Side-chain recognition between a minibinder and a CdiI C-terminal domain-containing protein

The target, a CdiI C-terminal domain-containing protein from Gammaproteobacteria: MYKFNLTENGMGSIQIDDFKEFFESDLSYWSKEMYEAHWLKASEEVEAGNSVSFITSITEPDSSNFIRSWSCYSINGELIFQERILFLDDLESSFNLKEPHKNIESYESVSEDGDKISEWLTRA

The starting design, a 66-residue minibinder: RRRRRRFSRRLQSALRALARARPEDIPDAYEDFRRVLDDDDDDGFSEDDREILEREARRLLRRARR

Backbone model:
């Protein structure tokens, strides 16, 4: 199982089975309610079998260097979570604000340097 | 007012590598990130940007301590 939580002051957490990690959500651009609506929609897409990005902190993309997220890859009945940093200058296209969950990179289990990437698994 | 310079590819790669690192590899990745950040020190981004990157890196370092 997995669950996202956010407090009124922007302190967030993700739990994946026994693993828990904290993050800070910037509330200057998206409200707490906007993060929660995004996480609900992204979770619906996961239940439908799609891989998504769970955006955990975002400021206005035109003036931002990067956006923080947890990617969730739906593969063979498992969910694979990886924390990602999305550098806005590296995107082939503009950041998708209409469907933020679609801002996801291809799955990799090993970096280009040959190092295993930290990931956490749970059942779909 | 705030127009952003792009972070260098070296800095982006170092922070990405730190964010992806397994817990046992985080201390080494953190040191590499610090070296790259210090090498980029002479110009291209604001004090606010540096503080954001440093705070993110420290959060990731705490992951290694669990």
């Amino acid at each position: 199982m997995y669950k996202f939580n956010l407090t009124e002051n922007g302190m967030g957490s993700i739990q994946i089975d026994d693993f828990k990690e904290f993050f800070e959500s910037d509330l200057s651009y998206w409200s707490k309610e906007m993060y929660e609506a995004h996480w609900l929609k992204a979770s619906e897409e996961v239940e439908a079998g799609n891989s998504v990005s769970f955006i955990t902190s975002i400021t206005e993309p035109d003036s931002s260097n990067f956006i923080r997220s947890w990617s969730c890859y739906s593969i063979n009945g498992e969910l694979i979570f990886q924390e990602r940093i999305l550098f806005l200058d590296d995107l082939e296209s503009s950041f998708n604000l209409k469907e933020p969950h679609k801002n996801i990179e291809s799955y990799e289990s090993v970096s280009e340097d040959g190092d295993k990437i930290s990931e956490w698994l749970t059942r779909a | 007012r705030r127009r952003r310079r792009r972070f260098s590819r070296r800095l982006q790669s170092a922070l990405r590598a730190l964010a992806r690192a397994r817990p046992e590899d985080i201390p080494d990745a953190y040191e590499d990130f610090r070296r790259v950040l210090d090498d980029d020190d002479d110009d291209g981004f604001s004090e606010d940007d540096r503080e954001i990157l440093e705070r993110e890196a420290r959060r990731l370092l705490r992951r290694a301590r669990r």

The site lay largely on the target's strands, where Phe66, Ile85 and Phe87 offered nonpolar surface and Glu21, Glu24 and Glu83 negative charge, with Asp89 and Asp90 in an adjoining helix. The arginine-rich binder engaged it mainly through its first and third helices and nearby loops. All structures and binding effects described here are predictions, not measurements. Each mutant was built on and compared with the current lead, initially the starting design.

The complex formed with the binder bearing R22Q, E56I and R63K was predicted to be about as tight as the original. In a binder loop, Gln22 stayed beside the target's Lys116 and Ser118. In the third helix, Ile56 traded a salt bridge to the target's Arg68 for packing against Arg68 and Phe66, and removed a charge close to Glu83. The shorter Lys63 lay against the target's Glu21 but lost the arginine's salt bridges to Glu21 and Glu83 and its contact with Trp120. Gains and losses may have cancelled, and the lead was retained.

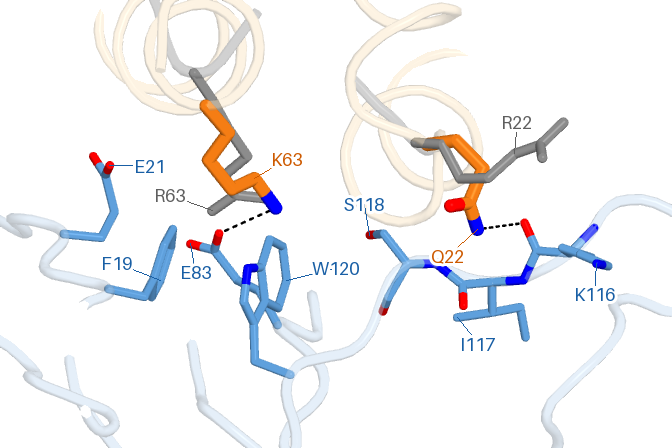
R63K and R22Q near the target's Glu21, Glu83, Lys116, Ser118 and Trp120, with old side chains gray, new ones orange and target residues blue. These views use one predicted model apiece and draw its polar contacts as dashes; the text counts only contacts that most of the models share.

With Q12K, R20Q and A29P, the binder was predicted to grip the target worse. In the first helix, Lys12 added salt bridges to the target's Asp89 and Asp90, while Gln20 gave up those to Glu108 and Glu112. Pro29 made no lasting contact, but proline lacks an amide hydrogen and may have disturbed the second helix. No single substitution could be blamed, and none was kept.

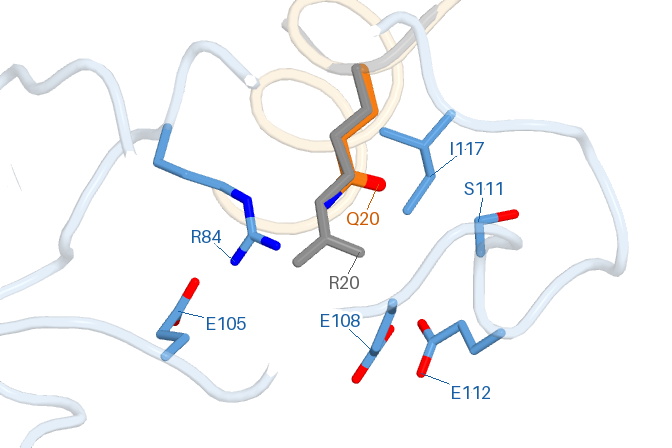
R20Q near the target's Arg84, Glu108, Glu112 and Ile117.

Engineered into the current lead, I52T was expected to preserve binding. Isoleucine and the smaller, more polar threonine both only grazed the target's Phe66 from the third helix, so little was at stake. The lead stood.

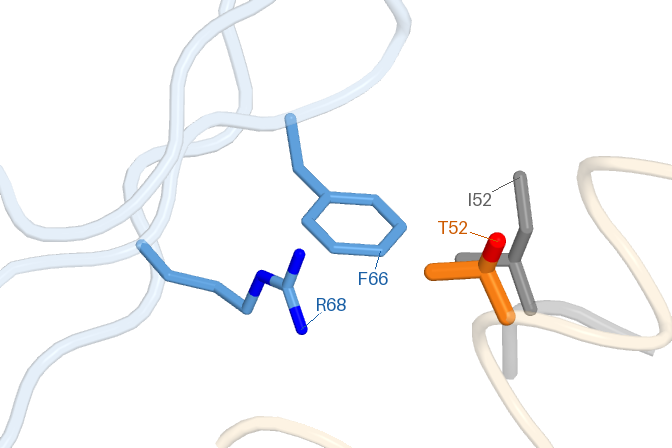
I52T beside the target's Phe66 and Arg68.

The complex with the binder bearing A19V was predicted to be far tighter. Ala19, in the first helix, had touched only the target's Ile85, whereas valine packed against Glu83, Arg84 and Ile85. Its two extra methyl groups probably filled space that alanine had left open against this strand. Even charged residues offer nonpolar surface along their stems, which a compact hydrophobic side chain can cover. This mutant became the current lead.

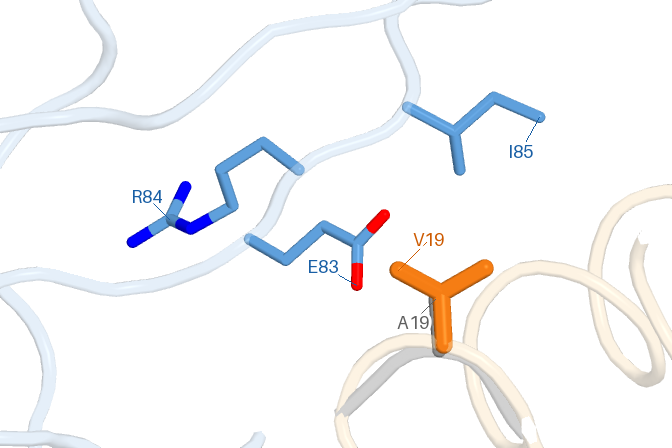
A19V against the target's Glu83, Arg84 and Ile85.

With R20Q alone, the modelled grip was about the same. Gln20 lost the salt bridge to the target's Glu112 but also removed a positive charge near Arg84, plausibly an even exchange. Packing on the target's Ile117 and a main-chain hydrogen bond to Ser118 survived. Arginine was retained.

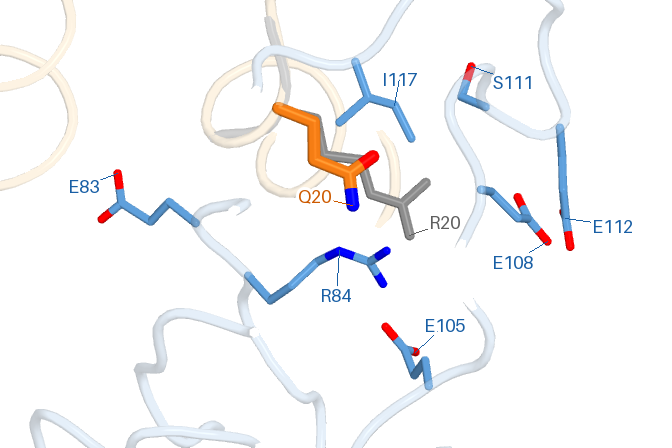
R20Q among the target's Arg84, Glu112 and Ile117.

Introduced together, S8V, Q12K and I52T left predicted binding about where it was. Loop position 8 stayed clear of the target. Lys12 replaced a hydrogen bond to the target's Asp89 with salt bridges to Asp89 and Asp90, and Thr52 settled against Phe66. However, the binder's Arg9 lost its bridge to Asp90, and its Phe7 left Asn65 and Phe66, so the new contacts may merely have replaced old ones. The set was not adopted.

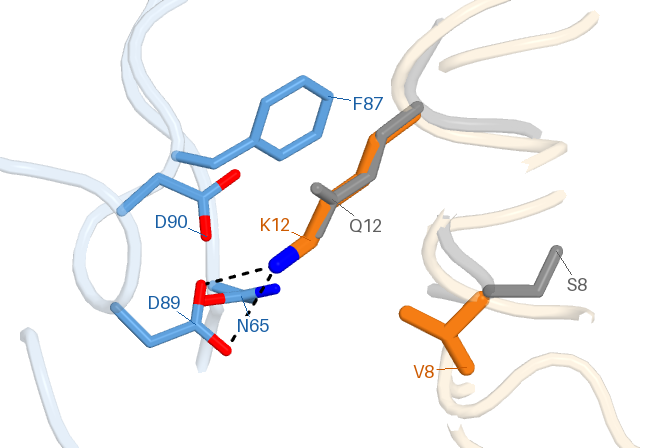
Q12K and S8V, with the target's Asn65, Phe87, Asp89 and Asp90.

The complex formed with the R4Y mutant was likely no different in strength from that of the current lead. Arg4, in the binder's opening loop, had no persistent partner in the lead. Tyrosine lay along the target's Ser63, Ser64 and Asn65 and hydrogen-bonded to the main chain of the latter two. These contacts did not account for the flat result, although ordering a loose terminus may cost as much as it earns. The lead was unchanged.

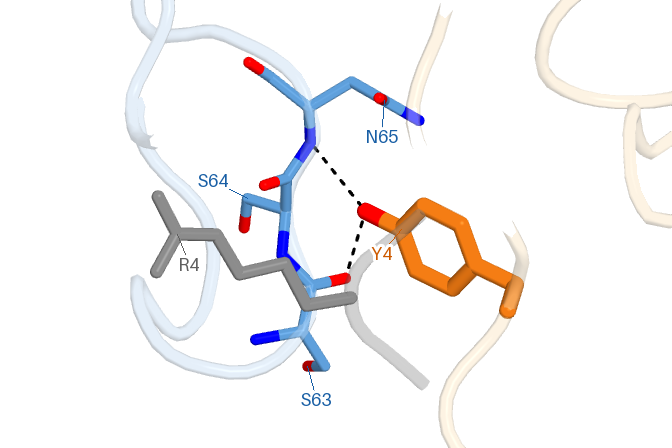
R4Y beside the target's Ser63, Ser64 and Asn65, with the old binder laid onto the new pose.

With S46T, the binder was expected to hold the target about equally well. Neither residue in this binder loop engaged the target, and the added methyl group was not kept.

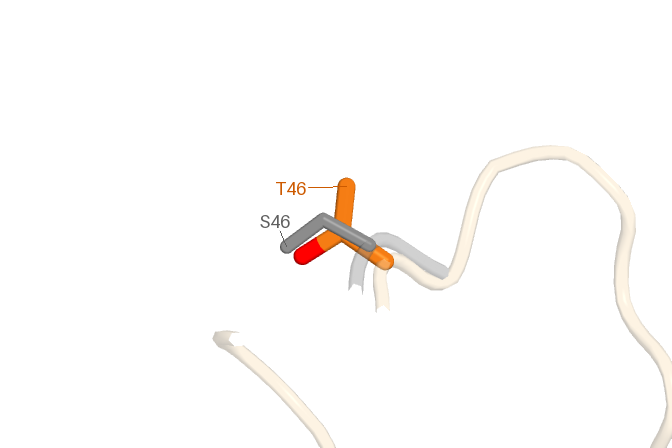
S46T, with no target residue near enough to be drawn.

Built into the current lead, F7L, Q12F and E56V preserved computed affinity. Leu7 lost the aromatic ring's packing on the target's Asn65, Phe66 and Phe87. Phe12 still met Phe87 but could not hydrogen-bond to Asp89, and Val56 only brushed the target's Arg68, forfeiting a salt bridge while removing a charge near Glu83. New contacts, from the binder's Gly44 and Phe45 to Asn65 and from its Arg16 to Glu112, may have compensated. The lead remained in place.

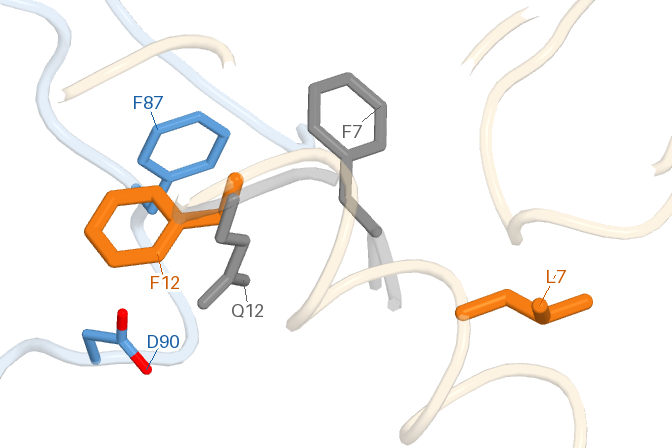
F7L and Q12F near the target's Phe87 and Asp90, with the old binder laid onto the new pose.

The complex with the binder bearing R4M, F7Y and Q12M was also predicted to match the current lead. Met4 found no partner, Tyr7 kept the target's Asn65 and Phe87 but not Phe66, and Met12 rested on Phe87 without the hydrogen bond to Asp89. This part of the site appeared to accept varied side chains. None of these was carried forward.

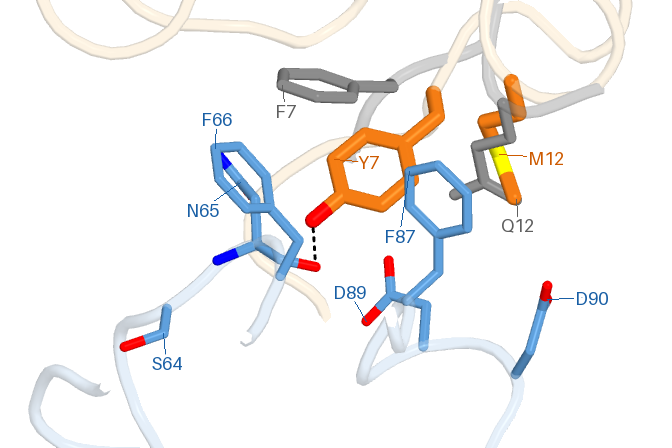
F7Y and Q12M near the target's Asn65, Phe66, Phe87 and Asp89.

With D49S, the predicted grip was about the same. Asp49, in the third helix, had made only glancing contact with the target's Asn65, and the shorter serine made none that lasted. Little seemed to be lost, but aspartate stayed.

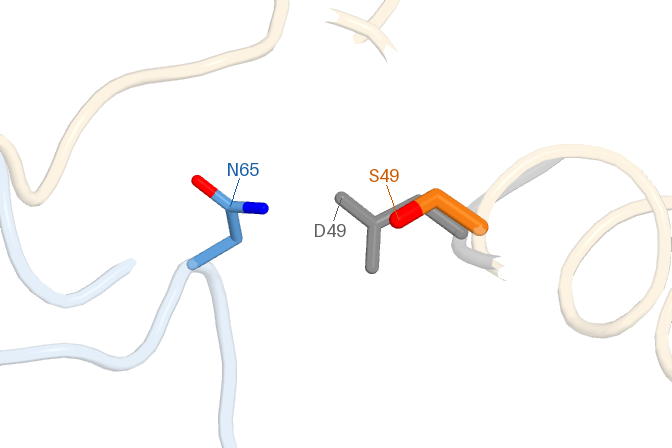
D49S beside the target's Asn65.

Engineered into the current lead, R9A, R59H and R66K were predicted to loosen binding. Ala9 could not keep the first helix's Arg9 salt bridge to the target's Asp90. In the third helix, His59 exchanged bridges to the target's Glu21 and Glu83 for a hydrogen bond to the main chain of Phe22. Terminal Lys66 scarcely reached Glu21, losing a salt bridge there and a hydrogen bond to the target's Lys20 main chain. Histidine is shorter than arginine and mostly uncharged, and lysine offers fewer hydrogen-bond donors. Weaker pairing with the acidic surface was the likely cause, though the shares could not be separated. The mutant was set aside.

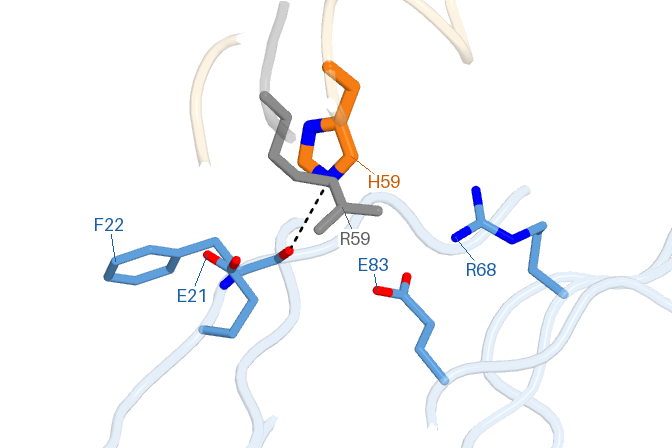
R59H among the target's Glu21, Phe22, Arg68 and Glu83.

The complex with the binder bearing Q12K, A29K and I52T was predicted to be tighter. Lys12 again packed on the target's Phe87 and bridged Asp89 and Asp90, as the binder's Arg9 let go of Asp90, and Thr52 packed on Phe66. Where Ala29 had made no contact, lysine reached from the second helix to form a salt bridge with the target's Asp115. Because Q12K and I52T had been neutral alongside S8V, Lys29 was a plausible contributor, but it was never tested alone. All three substitutions passed into the current lead.

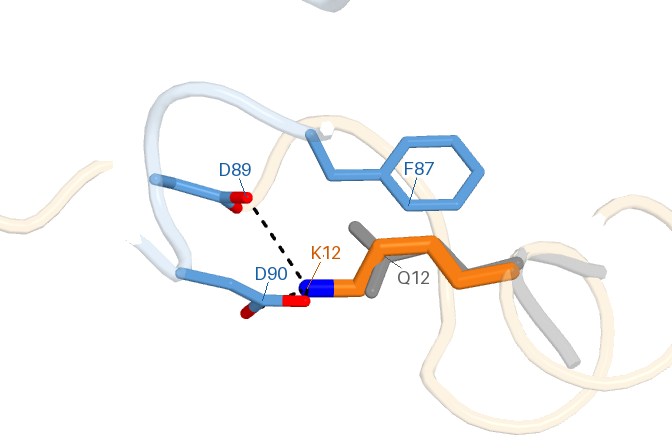
Q12K beside the target's Phe87, Asp89 and Asp90.

With R20Q in this new background, the modelled grip was again about the same. Glutamine kept the packing on the target's Arg84 and Ile117 and the main-chain bond to Ser118. Losing the bridge to Glu108 was perhaps offset by reduced repulsion from Arg84, and arginine stayed.

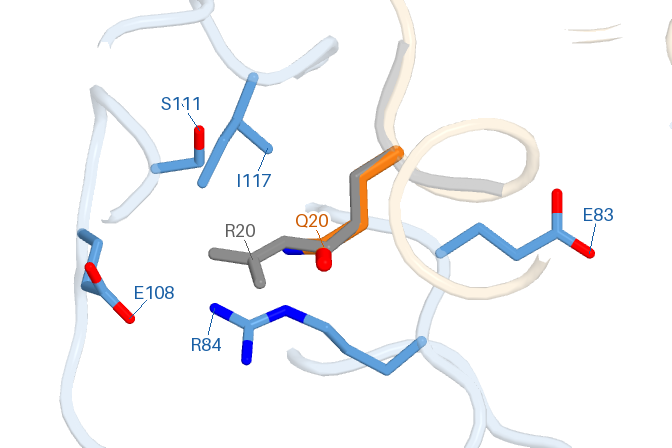
R20Q among the target's Arg84, Glu108 and Ile117.

Introduced into the current lead, S46T once more preserved predicted binding. This loop position still had no steady partner on the target, and serine was retained.

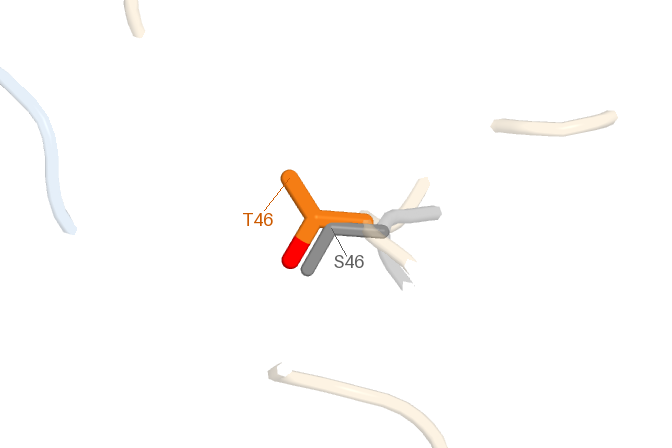
S46T, with no target residue within drawing range.

The complex formed with the E54K mutant was likely no tighter or looser than that of the current lead. Neither side chain at this third-helix position engaged the target, suggesting that positive charge did little without a partner in reach. The substitution was not kept.

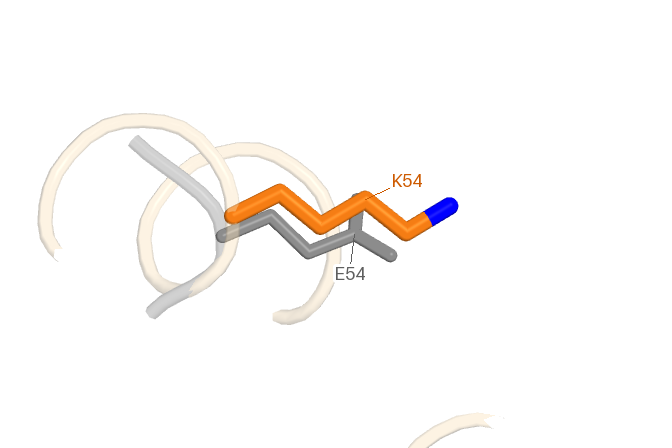
E54K, with no target residue close enough to be shown.

The best design overall carried Q12K, A19V, A29K and I52T, and was predicted to bind far better than the starting design: RRRRRRFSRRLKSALRALVRARPEDIPDKYEDFRRVLDDDDDDGFSEDDRETLEREARRLLRRARR

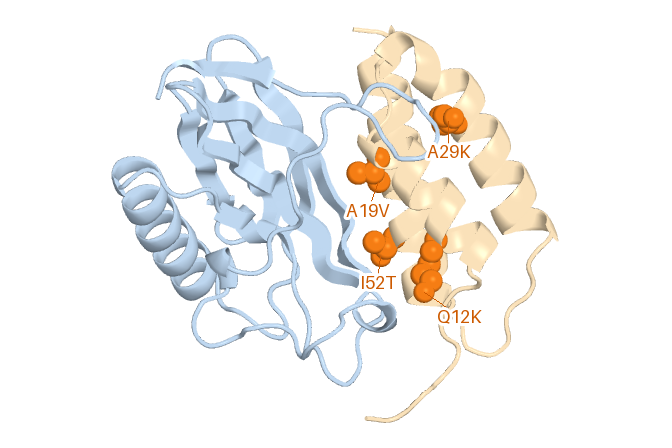
The whole final complex, with the target pale blue, the binder pale orange and side chains that differ from the start as orange spheres.

The predictions favored a nonpolar centre flanked by well-placed positive charges. The clearest preference was for valine over alanine at binder position 19, against the target's Glu83, Arg84 and Ile85. Around it, the binder's Leu15 covered Ile85 and Phe87, and its Leu53 covered Phe66, although neither was varied. Lysines at binder positions 12 and 29, facing Asp89, Asp90 and Asp115, were favored as a set with Thr52. Long cationic side chains at binder positions 59, 63 and 66 suited the patch around Glu21 and Glu83, though the Arg63 salt bridges were lost without net penalty in one combination. Binder position 20 accepted arginine or glutamine, both keeping the main-chain bond to Ser118, and the changes tried at positions 4, 7, 46, 49, 54 and 56 offered no net gain. The predictions argued against replacing the binder's Arg9, Arg59 and Arg66 together and, less certainly, against proline in its second helix.